# Fitting a nanobody loop to a DUF1801 protein

The site on this target, a DUF1801 domain-containing protein from Flavobacteriales, mixes aromatic and aliphatic side chains with asparagines, serines and exposed backbone. A binder has to cover the greasy surface without leaving buried polar groups short of partners. Every structure and binding outcome here comes from computation, and none has been measured.

Target sequence: MHILHELILKIMPDAQLWFLDGKNNEGKIISNPNIGYGLLNLHYTGGKTKAFYQIGMSANTGGISLYIMGIKDKAYLAQTFARQLGKANVSGYCIHFKSLKDLNMTVLEEIIRFGSGPK

Starting nanobody: QVQLVESGGGLVQAGGSLRLSCAASGRIPSNFAYGWFRQAQGKEREFVATIRSIGGRTYYTNSVKGRFTISRDDATNTVYLQMNSLKPEDTAIYYCAALSPYSGGFVYLDIFYLYWGQGTQVTVSS

Predicted starting complex, target first:
Amino acid sequence: MHILHELILKIMPDAQLWFLDGKNNEGKIISNPNIGYGLLNLHYTGGKTKAFYQIGMSANTGGISLYIMGIKDKAYLAQTFARQLGKANVSGYCIHFKSLKDLNMTVLEEIIRFGSGPK
Amino acid sequence: QVQLVESGGGLVQAGGSLRLSCAASGRIPSNFAYGWFRQAQGKEREFVATIRSIGGRTYYTNSVKGRFTISRDDATNTVYLQMNSLKPEDTAIYYCAALSPYSGGFVYLDIFYLYWGQGTQVTVSS
């Protein structure tokens, strides 16, 4: 978590930070806690938008999930990066891995740079 | 390719019950969660319920708590939504959707759902 956080901040030094504790207004846990980086507008049907992070991450008992938001083609991450990334599960916007030691760090950095830019 | 097919919709009087089914075809890993969303005419699609694979944890939007029950049968790859005490405001097209286990628990955000059905109409008359 700390090493990945520092890598993201190196690539996105001016990014807006998000700290989501996973609780609703009633204090009930409704998602995993997550940290977000940057800002984008998610586009919904009917032309509506919602502010959200560009890159997010969370931890669970199975490892770390990295979220690359705003991708138009849900197959893009898997098709472009999965073969080269190392020991990870890549599906949709999500990259899941147990340890950074299992990853090609050059490819991971490319993914974060992709996620930080226009999509 | 993966396909989700909803059935069980129809016309029902207020106070009545319906059971929706969602059958998965193709291969969806057993650790995916399944959810139901609905869209009333002229309104945005909204979260209704989700059931996760591990632990069977369920999530509901507030307006359906106590009335709707989501369940799954992994032997038949089928997800159910039991809808009791139906109200006219429950009238909508109901969609089944599948959520990757890697989503961080974002069960209420439709953008994280990878696979979607075509929907089944539920109409509740007064």

Numbering is sequential along each chain and follows no antibody scheme. The starting nanobody meets the target mainly through CDR3. Each design is made from, and compared with, the best one so far, called the incumbent.

## 1. Y102N + G105L

In CDR3, Y102 rests against target N89 and H96 and hydrogen-bonds through its backbone to target S65. G105 only grazes target I30, S31 and N32.

With Y102N + G105L installed, the nanobody is predicted to prove an inferior binder. No reliable pose emerges. Either losing the ring or crowding position 105 could be responsible, and the starting design stays.

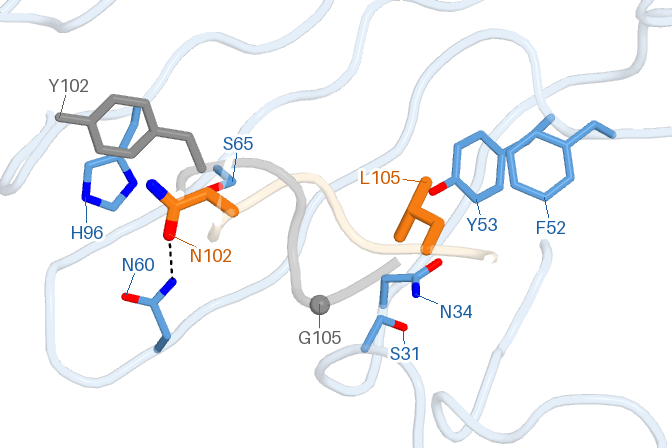
Y102N + G105L, with old side chains in gray, new ones in orange, and target residues including S31, N34, S65 and H96 in blue. The close-ups each come from a single predicted structure, whose polar contacts are dashed; only those that persist from model to model count as bonds in the text.

## 2. Y102N + G105P + L109Y + L114V

Y102 and G105 change again, along with two CDR3 leucines. L109 has no lasting target contact, and L114 brushes target K74, S91 and G92.

The prediction classes this mutant as affinity-reducing. Its placement is uncertain. Y102N is a suspect because the previous design shares it, but the four changes cannot be separated.

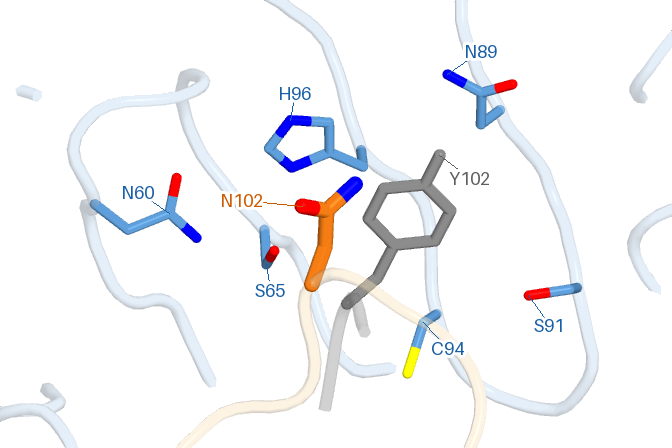
Y102N, laid onto the earlier design's pose, near target S65, N89 and H96.

## 3. S100K + G104D

S100 in CDR3 lightly touches target S91. The backbone of G104 hydrogen-bonds to target Y67 and to the backbone of target N32.

Where these changes are made, predicted affinity falls sharply, and no dependable pose is found. Glycine may allow a turn or close approach that aspartate cannot, although the long, charged lysine could also be at fault.

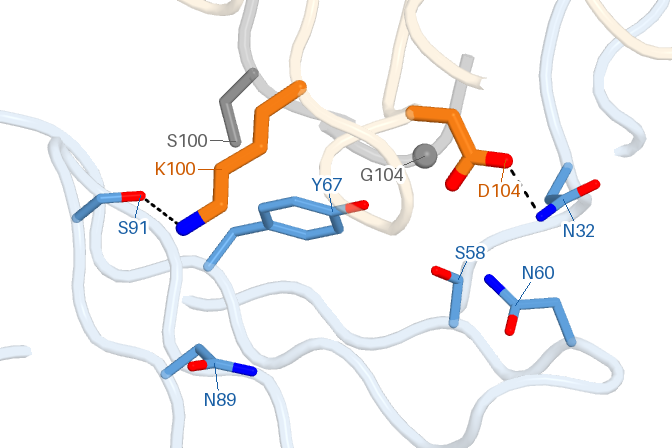
S100K + G104D with target residues including N32, Y67 and S91.

## 4. Y102F + G105P

This design removes the hydroxyl from Y102, keeping the ring that lies against target N89 and H96. Proline replaces the flexible G105 beside target S31.

With both installed, the nanobody is expected to be a poorer binder. The complex cannot be modelled with confidence. Keeping the ring is not enough in this pairing, so the hydroxyl, backbone freedom at 105, or both may matter.

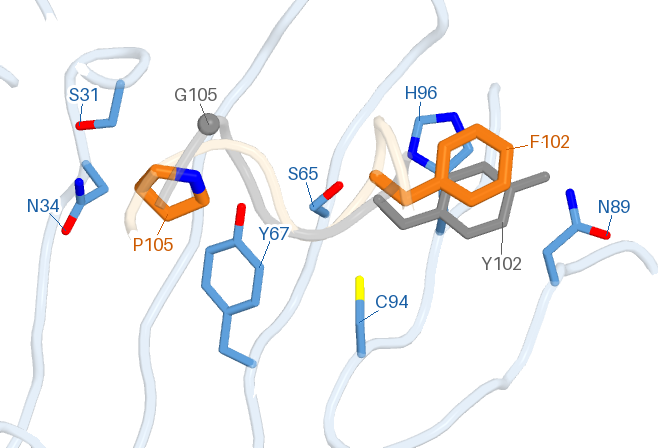
Y102F + G105P with target S31, Y67, N89 and H96.

## 5. D110E

D110 in CDR3 only just reaches target Y44. Glutamate keeps its charge and adds a methylene.

This mutant is computed to be affinity-enhancing and becomes the incumbent. E110 lies against target Y44 and hydrogen-bonds to both the side chain and backbone of target T45. The binder's framework R45 also gains a hydrogen bond to that threonine. The extra length probably brings the carboxylate to partners that aspartate cannot reach.

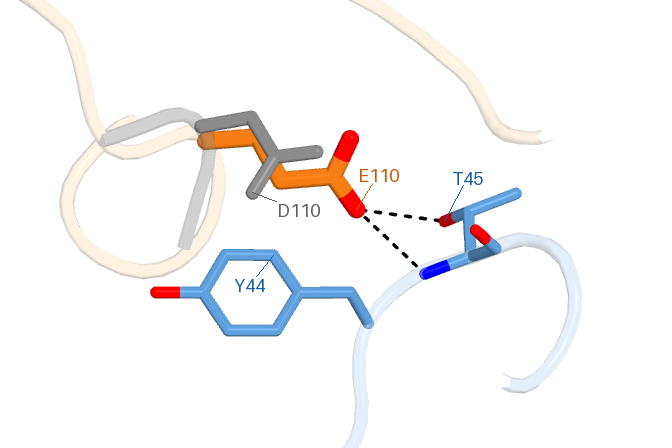
D110E beside target Y44 and T45.

## 6. G105H

Histidine replaces G105, which skims the target loop from I30 to N32.

Where G105H is made, modelled affinity slips. H105 settles against target N32, while binder F106 and F112 gain contact with target N34 and Y93, respectively. However, the hydrogen bonds from binder R45 to target T45 and from the G104 backbone to target Y67 disappear. Accommodating the ring seems to cost more than the added packing returns.

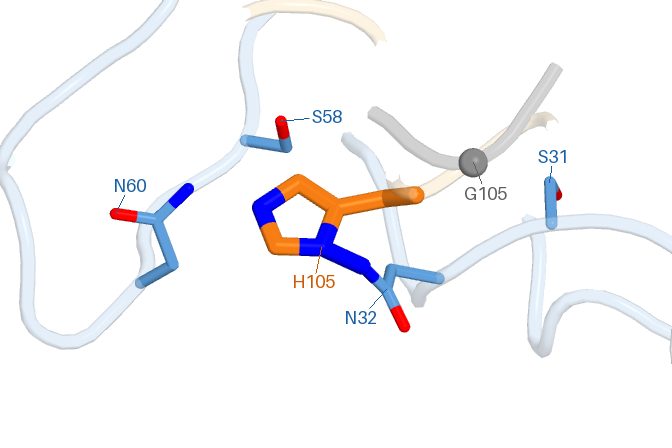
G105H with target S31, N32, S58 and N60.

## 7. F106Y + L109F

In the incumbent's CDR3, F106 nestles among target S31, F52 and Y67, while L109 grazes target Y44.

With this pair installed, the nanobody is predicted to be a far weaker binder. Y106 hydrogen-bonds to target N34 and Y53 but no longer packs against target F52, and F109 meets target I30. A buried hydroxyl may not repay the cost of shedding its water, though the bulkier residue at 109 could equally explain the loss.

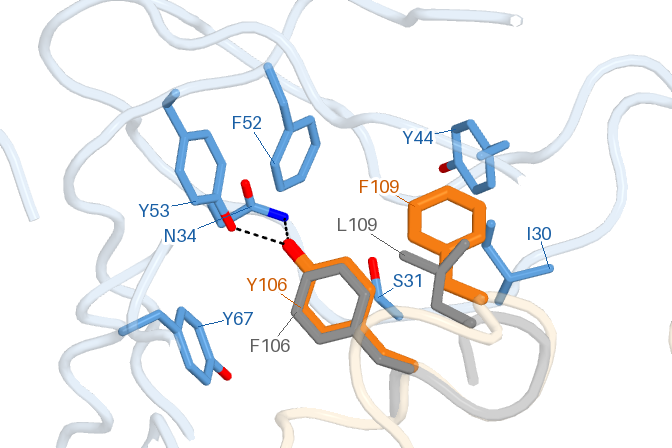
F106Y + L109F among target I30, N34, F52, Y53 and Y67.

## 8. Y102P

Y102, with its ring on target N89 and H96 and its backbone bonded to target S65, now changes alone.

The mutant is predicted to be strongly affinity-reducing, and it has no trustworthy pose. Proline removes both the aromatic ring and the backbone NH, and it restricts the loop's shape. The position appears important, but the result does not say which loss matters most.

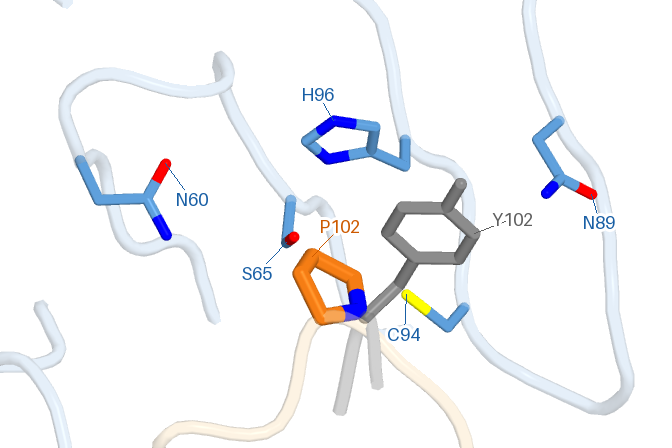
Y102P with target S65, N89, C94 and H96.

## 9. I111V

I111 in CDR3 contacts target L42 and Y93. Valine is similarly branched but one carbon smaller.

Where I111V is made, predicted affinity climbs, and the change joins D110E in the incumbent. V111 keeps target L42 and exchanges Y93 for Y44. The smaller side chain may seat the loop more comfortably against the target strand bearing L42 and Y44.

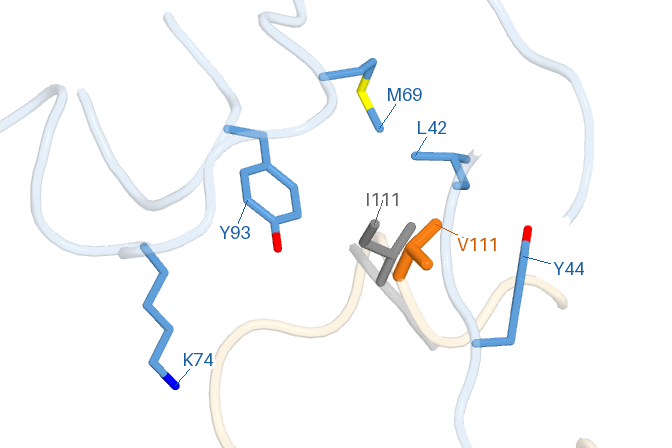
I111V with target L42, Y44 and Y93.

## 10. F112L

F112 in CDR3 covers a hydrophobic patch formed by target F52, Y67 and M69.

With F112L installed, the nanobody is expected to prove a much poorer binder. No convincing pose is available to show why. Leucine is still hydrophobic, so its shorter reach or forked shape is the likelier problem.

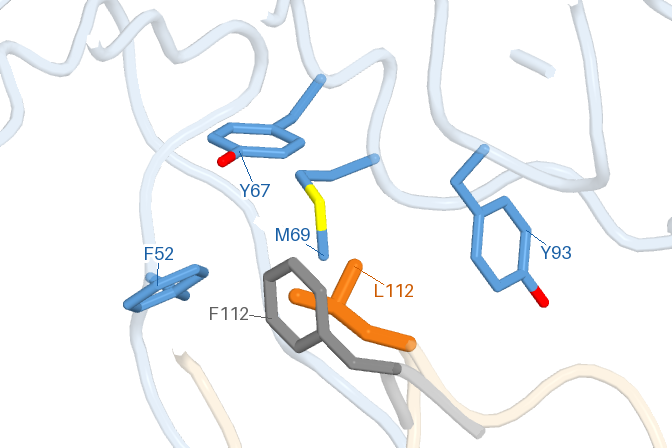
F112L with target F52, Y67, M69 and Y93.

## 11. L109M + F112M

Methionine replaces both L109, which brushes target Y44 and K50, and F112, which covers target F52, Y67 and M69.

The computed classification is affinity-enhancing, and both changes enter the incumbent. M112 holds target Y67 and M69 while M109 takes over target F52. Binder R45 gains a backbone-to-backbone hydrogen bond with target T45. Two flexible, unbranched chains appear to share the patch well, though neither can be credited alone.

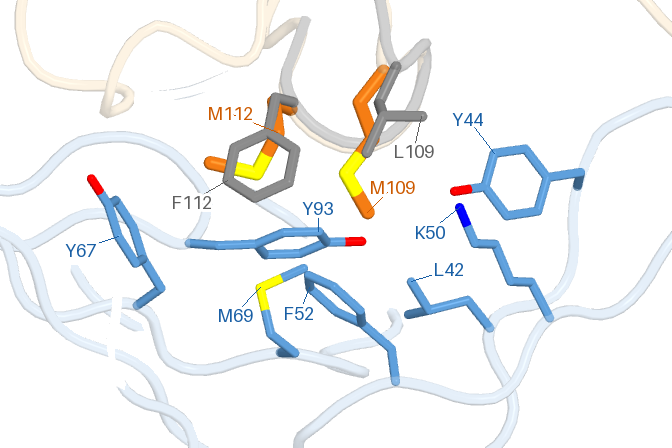
L109M + F112M with target Y44, F52, Y67 and M69.

## 12. V107R

V107 in CDR3 makes only glancing contact with target I30.

Where V107R is made, computed affinity drops. The arginine engages target I30 no better. Binder R45 loses its hydrogen bonds to target T45, and G104 loses its backbone bond to target N32. In this setting, the long, charged side chain seems to shift the binder without finding a partner of its own.

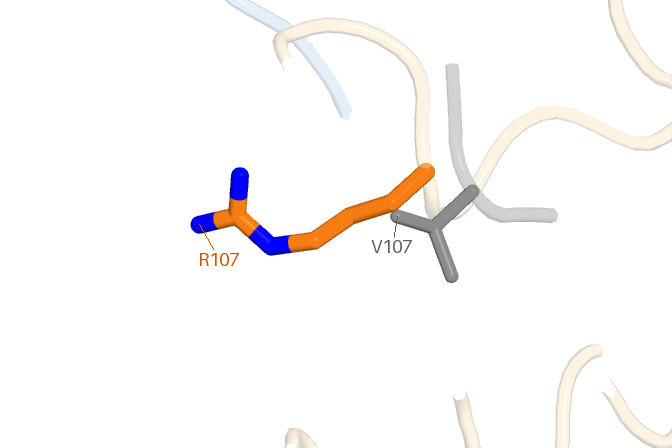
V107R, with no target residue close enough to be drawn.

## 13. S100D

S100 sits just within reach of target S91, and aspartate puts a negative charge there.

With S100D installed, the nanobody is modelled as an inferior binder. D100 hydrogen-bonds to target S91, but binder F106 loses its packing against target F52, as does M112 against target Y67. The backbone bond between binder R45 and target T45 also goes. The polar gain probably fails to cover these losses.

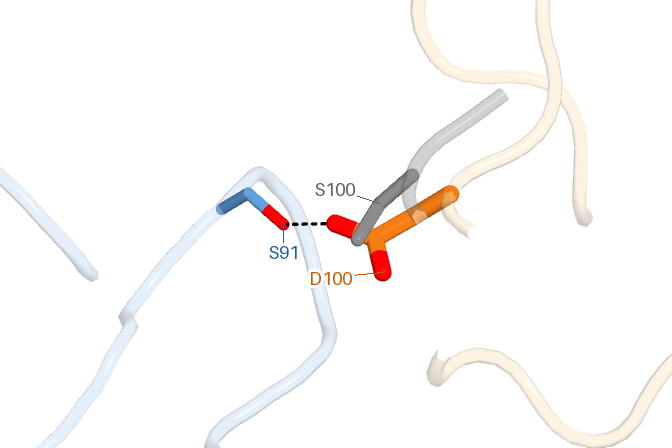
S100D beside target S91.

## 14. G105Q

Glutamine puts a long, neutral, polar side chain in place of G105, which skirts target I30, S31 and N32.

This mutant is predicted to be affinity-reducing. Q105 lies against target S31 and Y67 and hydrogen-bonds to target N34 and Y67. The backbone of binder Y102 switches from target S65 to Y67, and binder R45 loses its backbone bond to target T45. Binder S100 and M112 gain contacts with target S91 and Y93, respectively. With so much gained, the contacts do not readily explain the result.

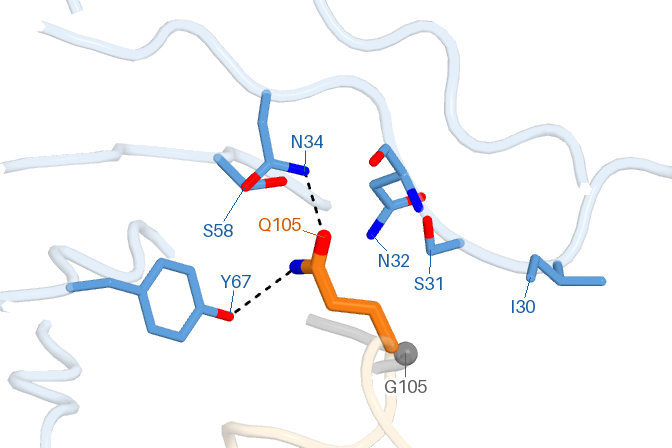
G105Q with target S31, N34, S58 and Y67.

## 15. L114F

In the incumbent, L114 rests on target K74 and S91.

Where L114F is made, expected affinity declines. F114 contacts target K74 and G92, and its backbone hydrogen-bonds to K74 while binder Y113 loses the equivalent bond. Binder S100 and S103 gain bonds to target S91 and Y67, respectively. The larger ring appears mostly to rearrange contacts, and the reason for the decline is unclear.

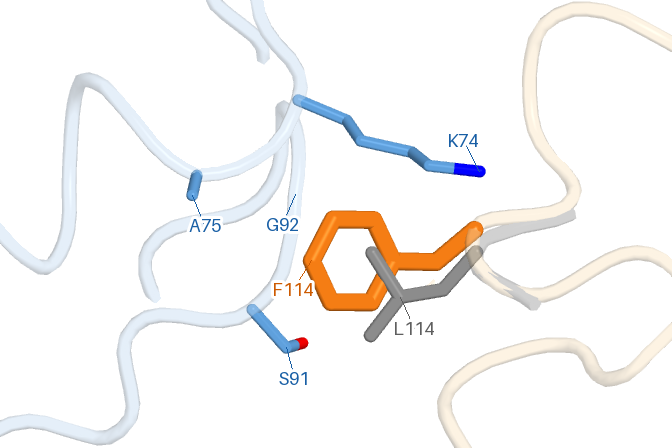
L114F with target K74, A75, S91 and G92.

## 16. A33Y + S100D + G105Q + V107R

A33 in CDR1 has no persistent target contact. The three CDR3 residues touch the target only lightly: S100 at S91, G105 at I30 through N32, and V107 at I30.

With all four installed, the nanobody is predicted to prove a superior binder, and it becomes the incumbent. Q105 lies against target S31 and Y67 and hydrogen-bonds to target N34, Y67 and now S58. R107 bonds to the backbone of target I30, D100 rests on target S91, and Y33 still makes no lasting contact.

Binder Y102 gains a hydrogen bond to target N89 and moves its backbone bond from target S65 to Y67, while M112 adds target Y93. The backbone bonds from binder R45 to target T45 and from G104 to target N32 are lost.

Each of these CDR3 changes lowers predicted affinity alone. Together they may support a loop arrangement that none sustains singly, or Y33 may shape the loop from within the nanobody. No design separates these explanations.

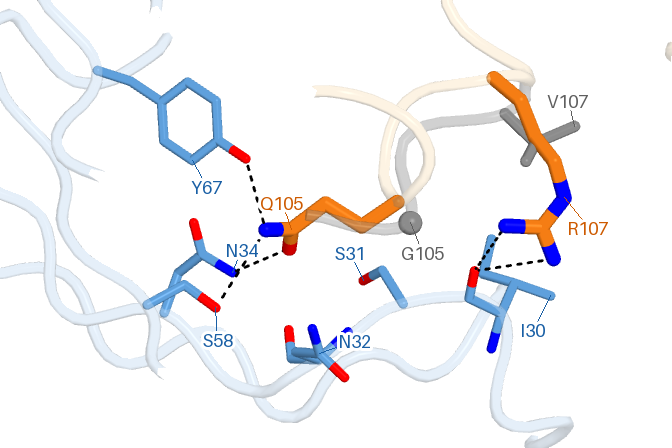
G105Q + V107R with target I30, S31, N34, S58 and Y67.

## 17. Q105S

Serine shortens Q105, which lies along target S31 and Y67 and bonds to target N34, S58 and Y67.

The modelled effect of this mutant is affinity-reducing. S105 keeps target S31 and bonds to the backbone of target N32, but the glutamine's hydrogen bonds vanish and binder M112 loses its packing against target Y67. Serine is probably too short to reach the same polar cluster.

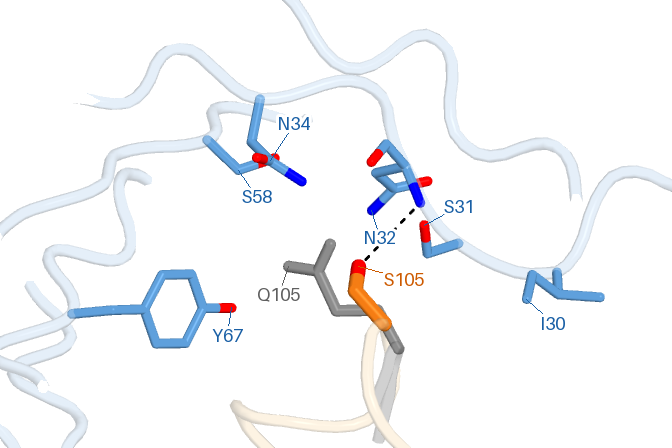
Q105S with target S31, N32, N34, S58 and Y67.

## 18. Q105P

Proline replaces the same glutamine, removing the amide that engages target N34, S58 and Y67.

Where Q105P is made, predicted affinity slips. P105 retains only the contact with target S31, and binder M112 again parts from target Y67. The shared losses with serine and proline suggest that this version of the loop relies on glutamine's reach and hydrogen bonding.

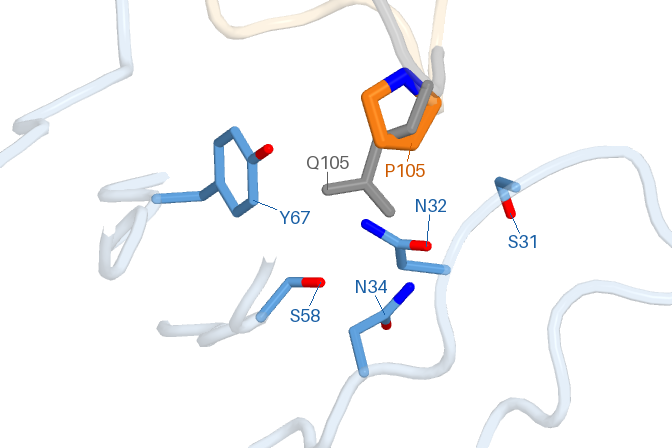
Q105P with target S31, N34, S58 and Y67.

## What this target wants from a binder

Design 16 is the best overall. It carries A33Y + S100D + G105Q + V107R + L109M + D110E + I111V + F112M, has a confidently modelled interface, and is predicted to bind far better than the starting nanobody.

Final sequence: QVQLVESGGGLVQAGGSLRLSCAASGRIPSNFYYGWFRQAQGKEREFVATIRSIGGRTYYTNSVKGRFTISRDDATNTVYLQMNSLKPEDTAIYYCAALDPYSGQFRYMEVMYLYWGQGTQVTVSS

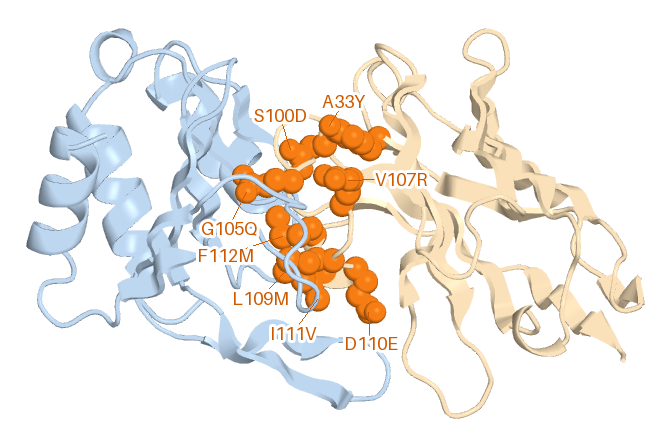
The whole final complex, with the target in pale blue, the binder in pale orange, and side chains that differ from the start as orange spheres.

The predictions favor hydrophobic cover over target F52, Y67, M69 and Y93, supplied by binder F106, M109 and M112. Shape appears to count: the methionine pair is favored, whereas leucine at 112 and F106Y + L109F are strongly disfavored. At target Y44 and T45, the best-isolated preferences are for the longer glutamate at binder position 110 and the smaller valine at 111.

They also favor keeping tyrosine at 102, against target N89 and H96, and leucine over phenylalanine at 114, beside target K74. Proline at 102 or 105 is best avoided, as is S100K + G104D. Binder Y108 against target I30, the Y113 backbone bond to target K74, and a salt bridge from framework E44 to target K48 also feature in the interface, though no design changes those binder residues.

The target's polar cluster of N34, S58 and Y67 suits glutamine at 105, but the predicted gain appears only alongside binder Y33, D100 and R107. Without them, glycine does better than glutamine or histidine. The predictions therefore favor carrying those four changes together, and weighing any new hydrogen bond against the contacts it displaces.